# Mutating a nanobody against a phage tail protein

The target, a phage tail protein from the Terrabacteria group: MQHAVITELETSLAFDAEIDNPPSVKENFTTVFIDGNEVKRPDAVQHNGLINIVPQNPSSKIKSFIQNWASSRKKIRIMLDNGSTMYLLEGCYIRKMATENFSITIYYNSFKEA

The starting nanobody: QVQLQESGGGLVQPGGSLRLSCAASGSDFIIISMGWYRQAPGKQREQVATIRISGIIKYADSVKGRFTISRDNAKNTVYLQMNSLKPEDTAVYYCNAGVFNGGEWKPTSWGQGTQVTVSS

In silico complex, binder last:
Amino acid sequence: MQHAVITELETSLAFDAEIDNPPSVKENFTTVFIDGNEVKRPDAVQHNGLINIVPQNPSSKIKSFIQNWASSRKKIRIMLDNGSTMYLLEGCYIRKMATENFSITIYYNSFKEA
Amino acid sequence: QVQLQESGGGLVQPGGSLRLSCAASGSDFIIISMGWYRQAPGKQREQVATIRISGIIKYADSVKGRFTISRDNAKNTVYLQMNSLKPEDTAVYYCNAGVFNGGEWKPTSWGQGTQVTVSS
Repeated sequence: MQHAVITELETSLAFDAEIDNPPSVKENFTTVFIDGNEVKRPDAVQHNGLINIVPQNPSSKIKSFIQNWASSRKKIRIMLDNGSTMYLLEGCYIRKMATENFSITIYYNSFKEA
Repeated sequence: QVQLQESGGGLVQPGGSLRLSCAASGSDFIIISMGWYRQAPGKQREQVATIRISGIIKYADSVKGRFTISRDNAKNTVYLQMNSLKPEDTAVYYCNAGVFNGGEWKPTSWGQGTQVTVSS
């Protein structure tokens, strides 16, 4: 887990969190045979993914934001800032939420480094 | 589009203080970072202080402990409080921002800046 600040872009609401992985591009491969040799060929590049977010000492405002986001099923845009790189995550929605600590697993449809 | 307006420069004696302001205006934009830069005659423009939408702040080593950047989200305004000013701080100070608009991230254009002169 690494530290990041999560910001909801529409409202600028921000909170400290621990995250498992920053967004990354994933290459997929298909194995084929060429002249009797096994060769990996790249397929489509994957820009979407999942990220686990554990809020750190969330305020009541942050807890309400997470609850409202989970119940609304809205896709939002968030900025993930790990101190070095800012990632803009698009098409974000909550896949699951732990009510006791407001930990969330989110899906993001795509990302860009800022 | 986004317009930035710098203000607050002037002439001060060494050890004095100034507060620079940078007001952002326009429609349909999100500011993801704002910063102060400076350029002295004959030198390259250098970063002085930046503040991200996350609240993360960075300072140039030469100004740490003397300058403070802050943000007023209600006014879309960023401030640079400059204390213990030295002749070496003499420069034109520029504000710049990273802006998200229409699904694209782009820096703003450079403005005219505001002159800061530290002289006895």

The site lies mostly on target strands, where hydrophobic V5, M79, M86 and L88 accompany acidic D81. All structures and outcomes here are computed predictions, not measurements. Numbering runs sequentially along each chain, and residues are the binder's unless marked as the target's.

## Mutant 1

Problem: Would adopting G98->K in CDR3 improve the starting design?

Solution: Yes, an improvement is predicted. Glycine has no steady contact, whereas lysine just reaches target A114, possibly attracted by the chain's terminal carboxylate. This becomes the best design so far.

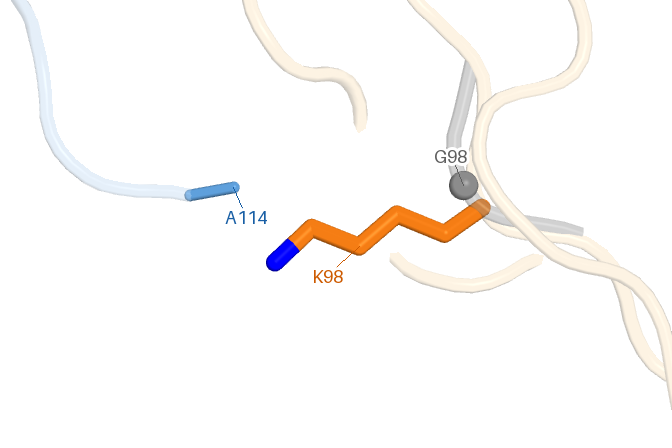
G98->K by target A114, with the old side chain gray, the new orange and target residues blue. Here and below, any dashes link polar atoms that lie close in one sampled model; the text goes by what most predictions agree on, which may be fewer bonds.

## Mutant 2

Problem: Is binding lower or higher after I32->F in CDR1 and I53->V in CDR2?

Solution: Predicted binding is lower, so neither stays. Phenylalanine keeps isoleucine's contacts with target M79 and M86, while the shorter valine retains target M79 but loses T7. Elsewhere, F100 gains target K112 and W105 loses target L88. Either mutation could be responsible.

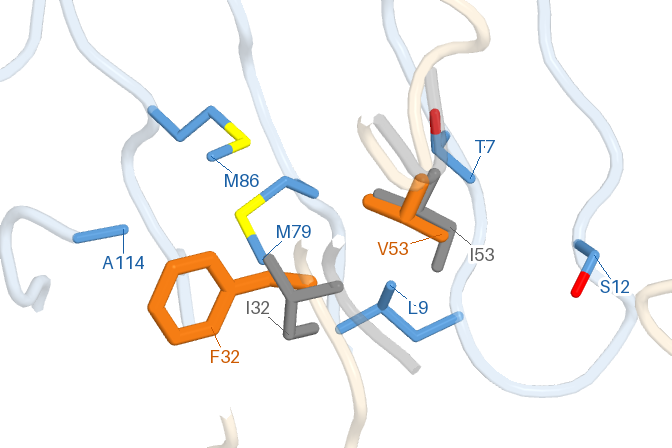
I32->F and I53->V by target T7, M79 and M86.

## Mutant 3

Problem: With S54->V in CDR2 and G103->V in CDR3, is binding increased, decreased or unchanged?

Solution: Sharply decreased in the prediction, and both are dropped. S54 rests against target V5 and hydrogen-bonds to target D81, while G103 grazes target K112. Valine cannot make serine's bond, but the mutant has no reliable pose to show what matters.

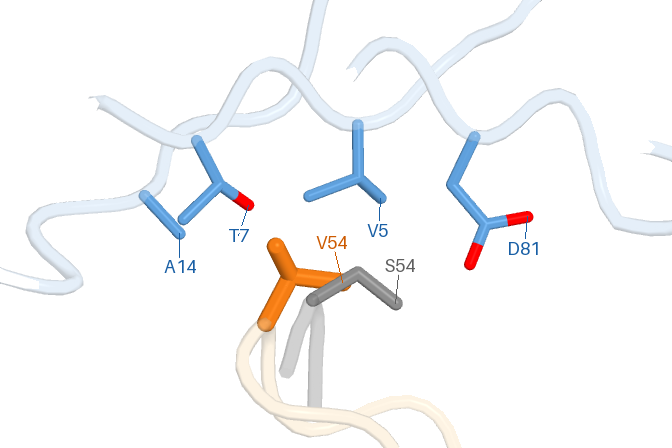
S54->V, overlaid on the earlier pose, by target V5 and D81.

## Mutant 4

Problem: What happens to binding with S54->L and, in CDR3, F100->L?

Solution: Modelled binding deteriorates greatly, and the pair is discarded. Its placement is uncertain. L54 lacks the hydroxyl that bonds to target D81, and L100 replaces a ring lying against target L9 and L88.

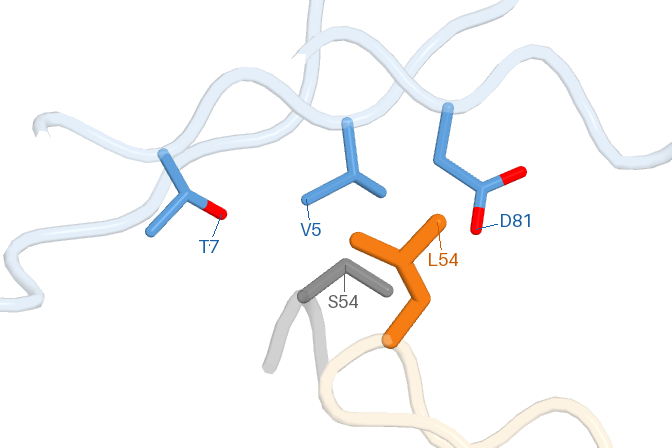
S54->L by target V5, T7 and D81.

## Mutant 5

Problem: Is I32->L with S54->N affinity-enhancing, affinity-reducing or neutral?

Solution: Strongly affinity-reducing, as computed, so neither is kept. No dependable pose emerges. Asparagine is polar but may be too large for serine's place beside target D81, and leucine may fit differently against target M79 and M86.

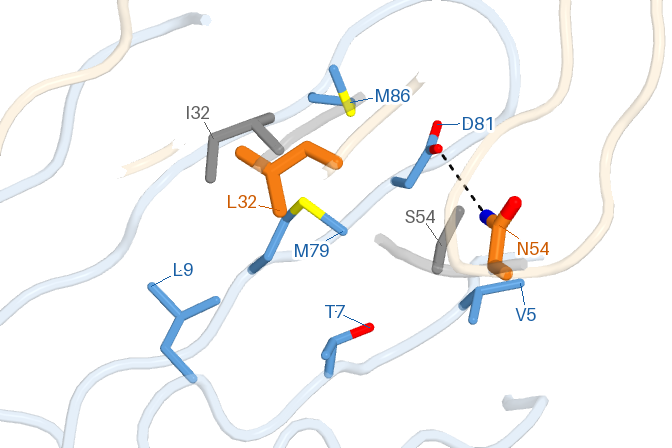
I32->L and S54->N by target M79, D81 and M86.

## Mutant 6

Problem: Would R52->S in CDR2 make the binder better?

Solution: Probably not; it is predicted to be far worse. R52 forms a salt bridge with target D81, leans on target M86 and hydrogen-bonds to the target backbone at G83 and S84. Serine seems too short for this network, and the mutant finds no clear pose.

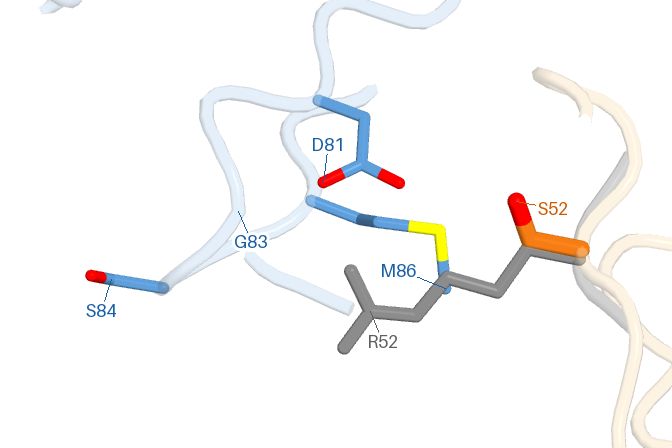
R52->S by target D81, G83, S84 and M86.

## Mutant 7

Problem: Would swapping the best design so far for the R52->E mutant help?

Solution: No, a large setback is predicted, with no trustworthy pose. Glutamate reverses the charge facing target D81, plausibly turning attraction into repulsion.

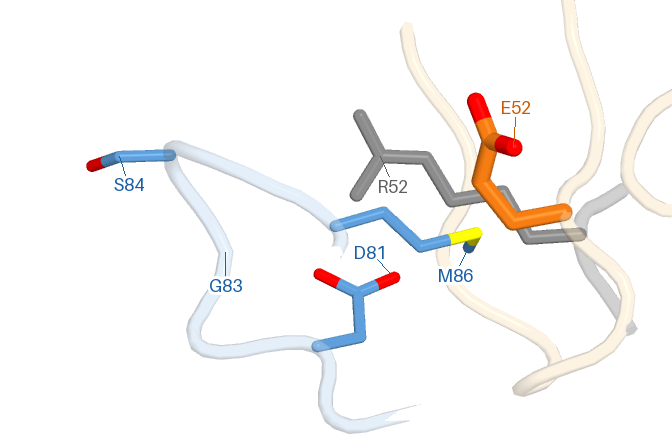
R52->E by target D81, G83, S84 and M86.

## Mutant 8

Problem: Is binding lower or higher after R52->Y and I53->T?

Solution: Much lower, by prediction, and both are set aside. Tyrosine cannot form the salt bridge to target D81, and threonine offers less hydrophobic surface to target T7 and M79. Without a settled pose, both explanations are tentative.

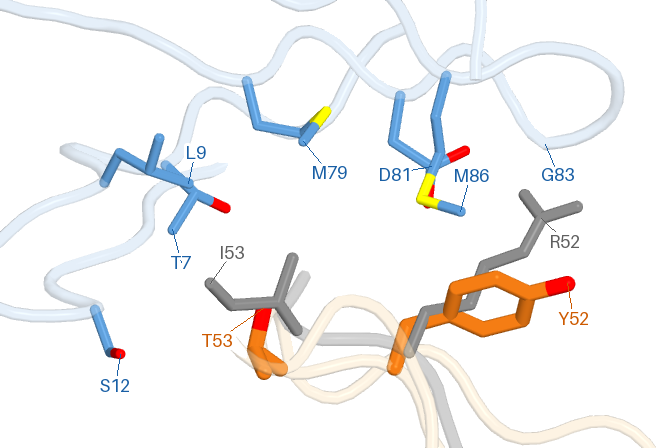
R52->Y and I53->T, overlaid on the earlier pose, by target T7, M79 and D81.

## Mutant 9

Problem: Does R52->T leave binding increased, decreased or unchanged?

Solution: Computed binding is greatly decreased, so arginine stays. The mutant cannot be placed reliably. Like serine, threonine lacks the charge and reach that appear necessary around target D81.

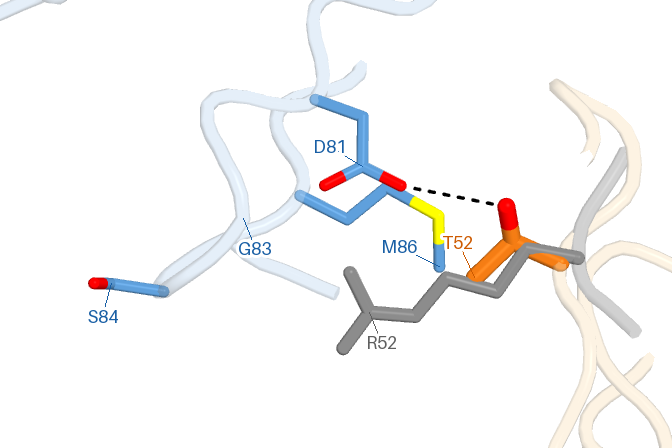
R52->T by target D81, G83, S84 and M86.

## Mutant 10

Problem: What happens to binding when CDR3 carries F100->L and G103->S?

Solution: Predicted binding improves, and both are carried forward. L100 keeps target L88 but releases target L9. Where glycine only brushes target K112, S103 makes a backbone hydrogen bond to it and also bonds to target E90. The G102 backbone gains a bond to target R77. These polar contacts may explain the gain, though neither mutation is tested alone. Leucine's acceptance here also points toward S54->L as the trouble in mutant 4.

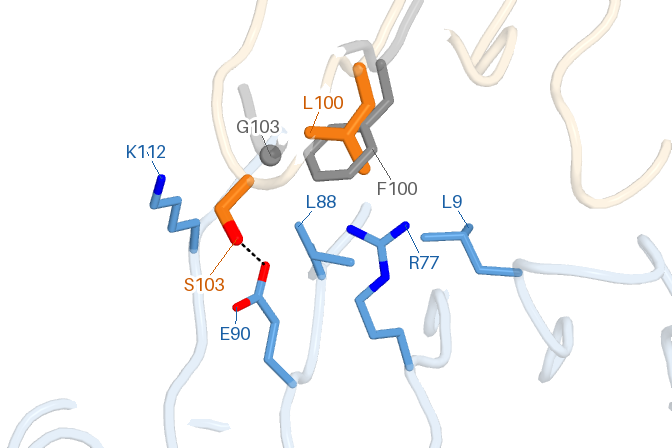
F100->L and G103->S by target R77, L88, E90 and K112.

## Mutant 11

Problem: Do L100->R and G102->E in CDR3 enhance affinity, reduce it or leave it alone?

Solution: They reduce predicted affinity severely and are dropped. R100 still meets target L88, but E102 loses the backbone bond to target R77. S103 loses target E90, and W105 loses target L88 and its bond to the target's E113 backbone. The loop may need glycine's flexibility, or may tolerate the new charges poorly.

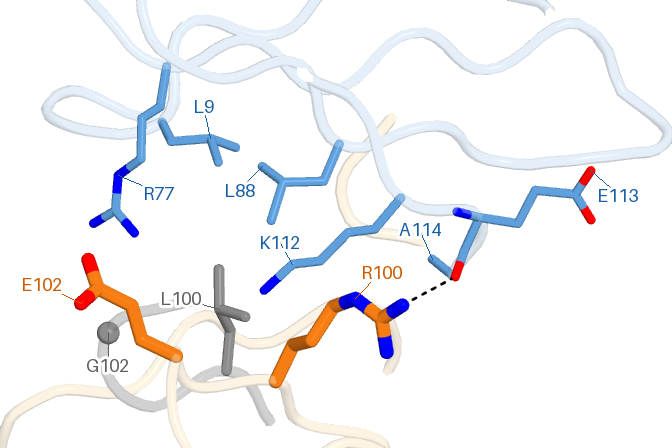
L100->R and G102->E by target R77, L88 and E113.

## Mutant 12

Problem: Would W105->V and T108->P in CDR3 make the binder better?

Solution: Probably, yes; the prediction improves, making this the best design so far. Tryptophan touches target M79, L88 and A114 and bonds to the target's E113 backbone, whereas valine keeps only target A114. Position 108 has no steady contact before or after. The contacts do not explain this gain.

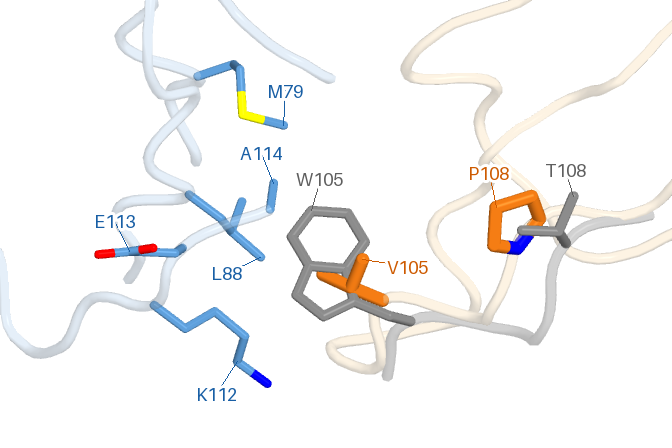
W105->V and T108->P by target M79, L88 and A114.

## Mutant 13

Problem: Would adopting S33->G in CDR1 improve the design?

Solution: No, it is predicted to be a lateral change, and serine stays. S33 only skims target M86, so losing that contact apparently costs little.

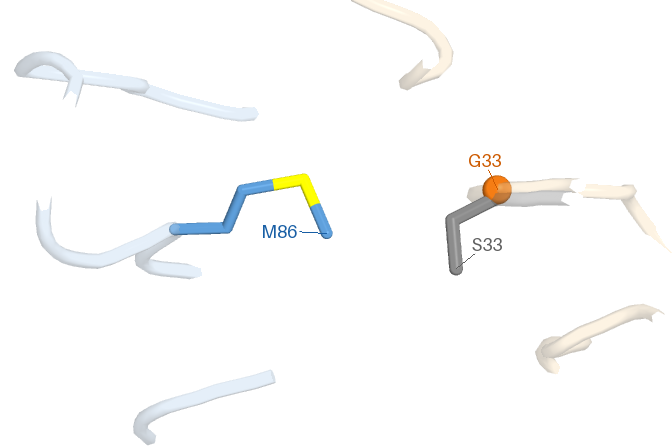
S33->G by target M86.

## Mutant 14

Problem: With the revised CDR3, is binding lower or higher after R52->E?

Solution: Lower in the model, so it is rejected. E52 still touches target M86 but loses the salt bridge to target D81 and the bonds to target G83 and S84. A pose survives this time, perhaps supported by CDR3.

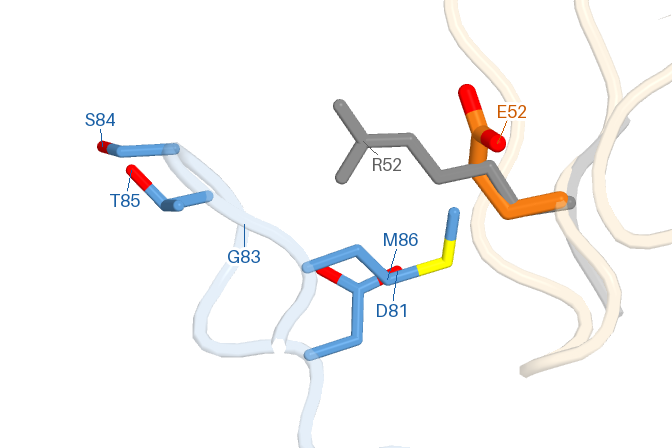
R52->E by target D81, G83, S84 and M86.

## Mutant 15

Problem: Is binding increased, decreased or unchanged by R52->H?

Solution: Predicted binding is steeply decreased, and arginine remains. The pose shifts, with histidine hydrogen-bonding to target T7 instead of engaging target D81. I53 trades target T7 and M79 for S12, S54 leaves target V5, and S54 and I56 meet target A14. This suggests that arginine holds CDR2 in register.

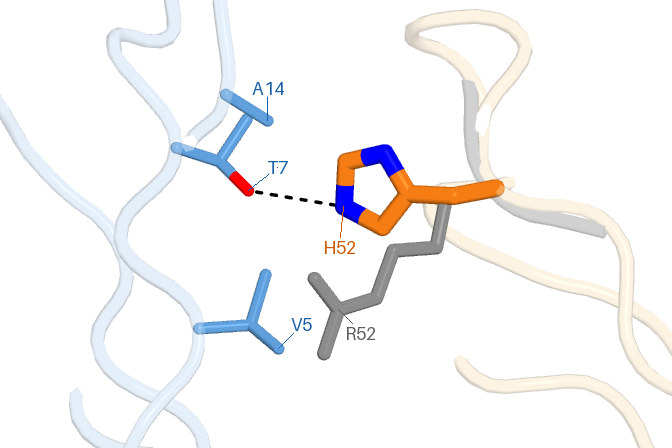
R52->H, with the old binder overlaid on the new pose, by target V5, T7 and A14.

## Mutant 16

Problem: What happens to binding with I30->V in CDR1 and I56->Y in CDR2?

Solution: It is expected to deteriorate, so neither is kept. V30 loses light contacts with target L9 and R77. Y56 keeps target V5 and D81 and adds target N82 and G83, but R52 no longer nestles against target D81. The ring may crowd the arginine.

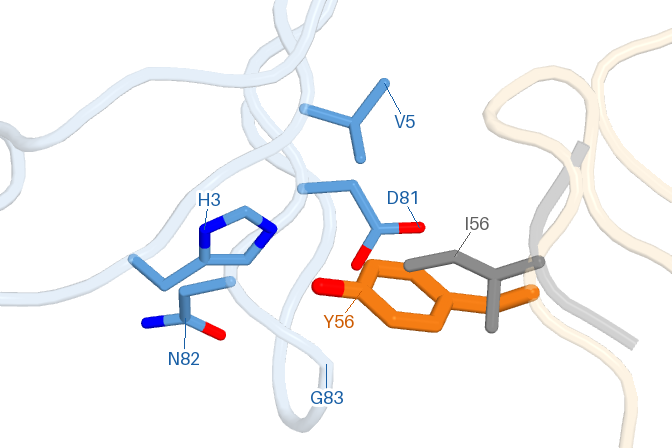
I56->Y by target V5, D81, N82 and G83.

## Mutant 17

Problem: Is I53->V with L100->M affinity-enhancing, affinity-reducing or neutral?

Solution: Affinity-reducing, as modelled, and both are discarded. V53 keeps target T7 and M79, M100 keeps target L88, and both add target L9, so the contacts leave the decline unexplained.

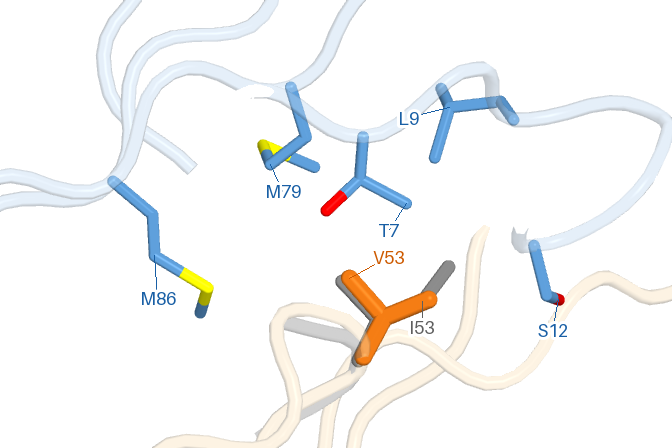
I53->V by target T7, L9 and M79.

## Mutant 18

Problem: Would I56->W make the binder better?

Solution: Probably not; the prediction is worse, and isoleucine stays. Tryptophan retains target V5 and D81 and adds target G83. As with tyrosine, a bulky ring may fit less well despite touching more.

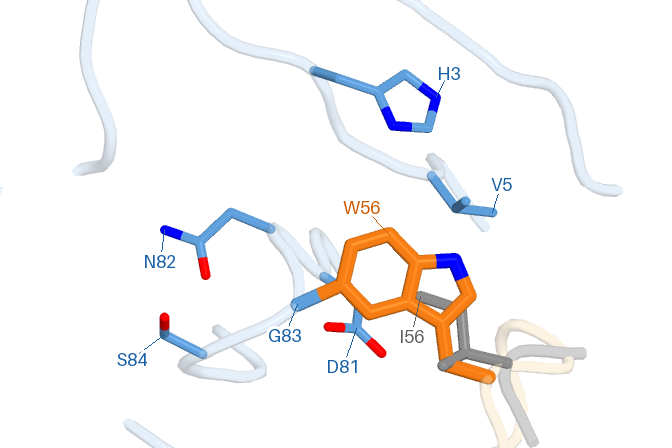
I56->W by target V5, D81 and G83.

## What this target wants

The best design overall is mutant 12, combining G98->K, F100->L, G103->S, W105->V and T108->P. It is predicted to bind far better than the start, with a confidently modelled interface.

Its sequence: QVQLQESGGGLVQPGGSLRLSCAASGSDFIIISMGWYRQAPGKQREQVATIRISGIIKYADSVKGRFTISRDNAKNTVYLQMNSLKPEDTAVYYCNAKVLNGSEVKPPSWGQGTQVTVSS

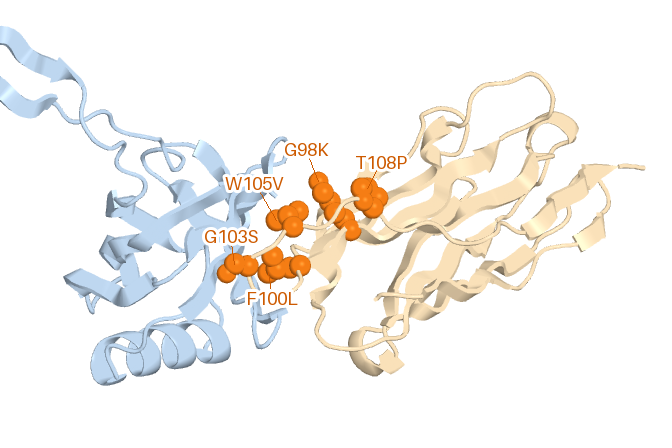
The final complex, target pale blue and binder pale orange, with side chains that differ from the start as orange spheres.

The predictions favor a CDR2 built around target D81: arginine at 52 for the salt bridge and backbone bonds, and probably a small hydrogen-bonding serine at 54, although that position is only changed alongside others. Around them, they favor isoleucines at 32, 53 and 56, covering target V5, T7, M79 and M86.

In CDR3, they favor lysine at 98, which ends up bonded to the target's A114 backbone, and leucine at 100 against target L88. Glycine at 102 and serine at 103 supply hydrogen bonds to target R77, E90 and K112, and compact V105 is favored together with P108.

The predictions argue against replacing R52, enlarging S54, placing aromatic rings at 56, or charging 100 and 102 together. Touching more of the target does not by itself improve predicted binding.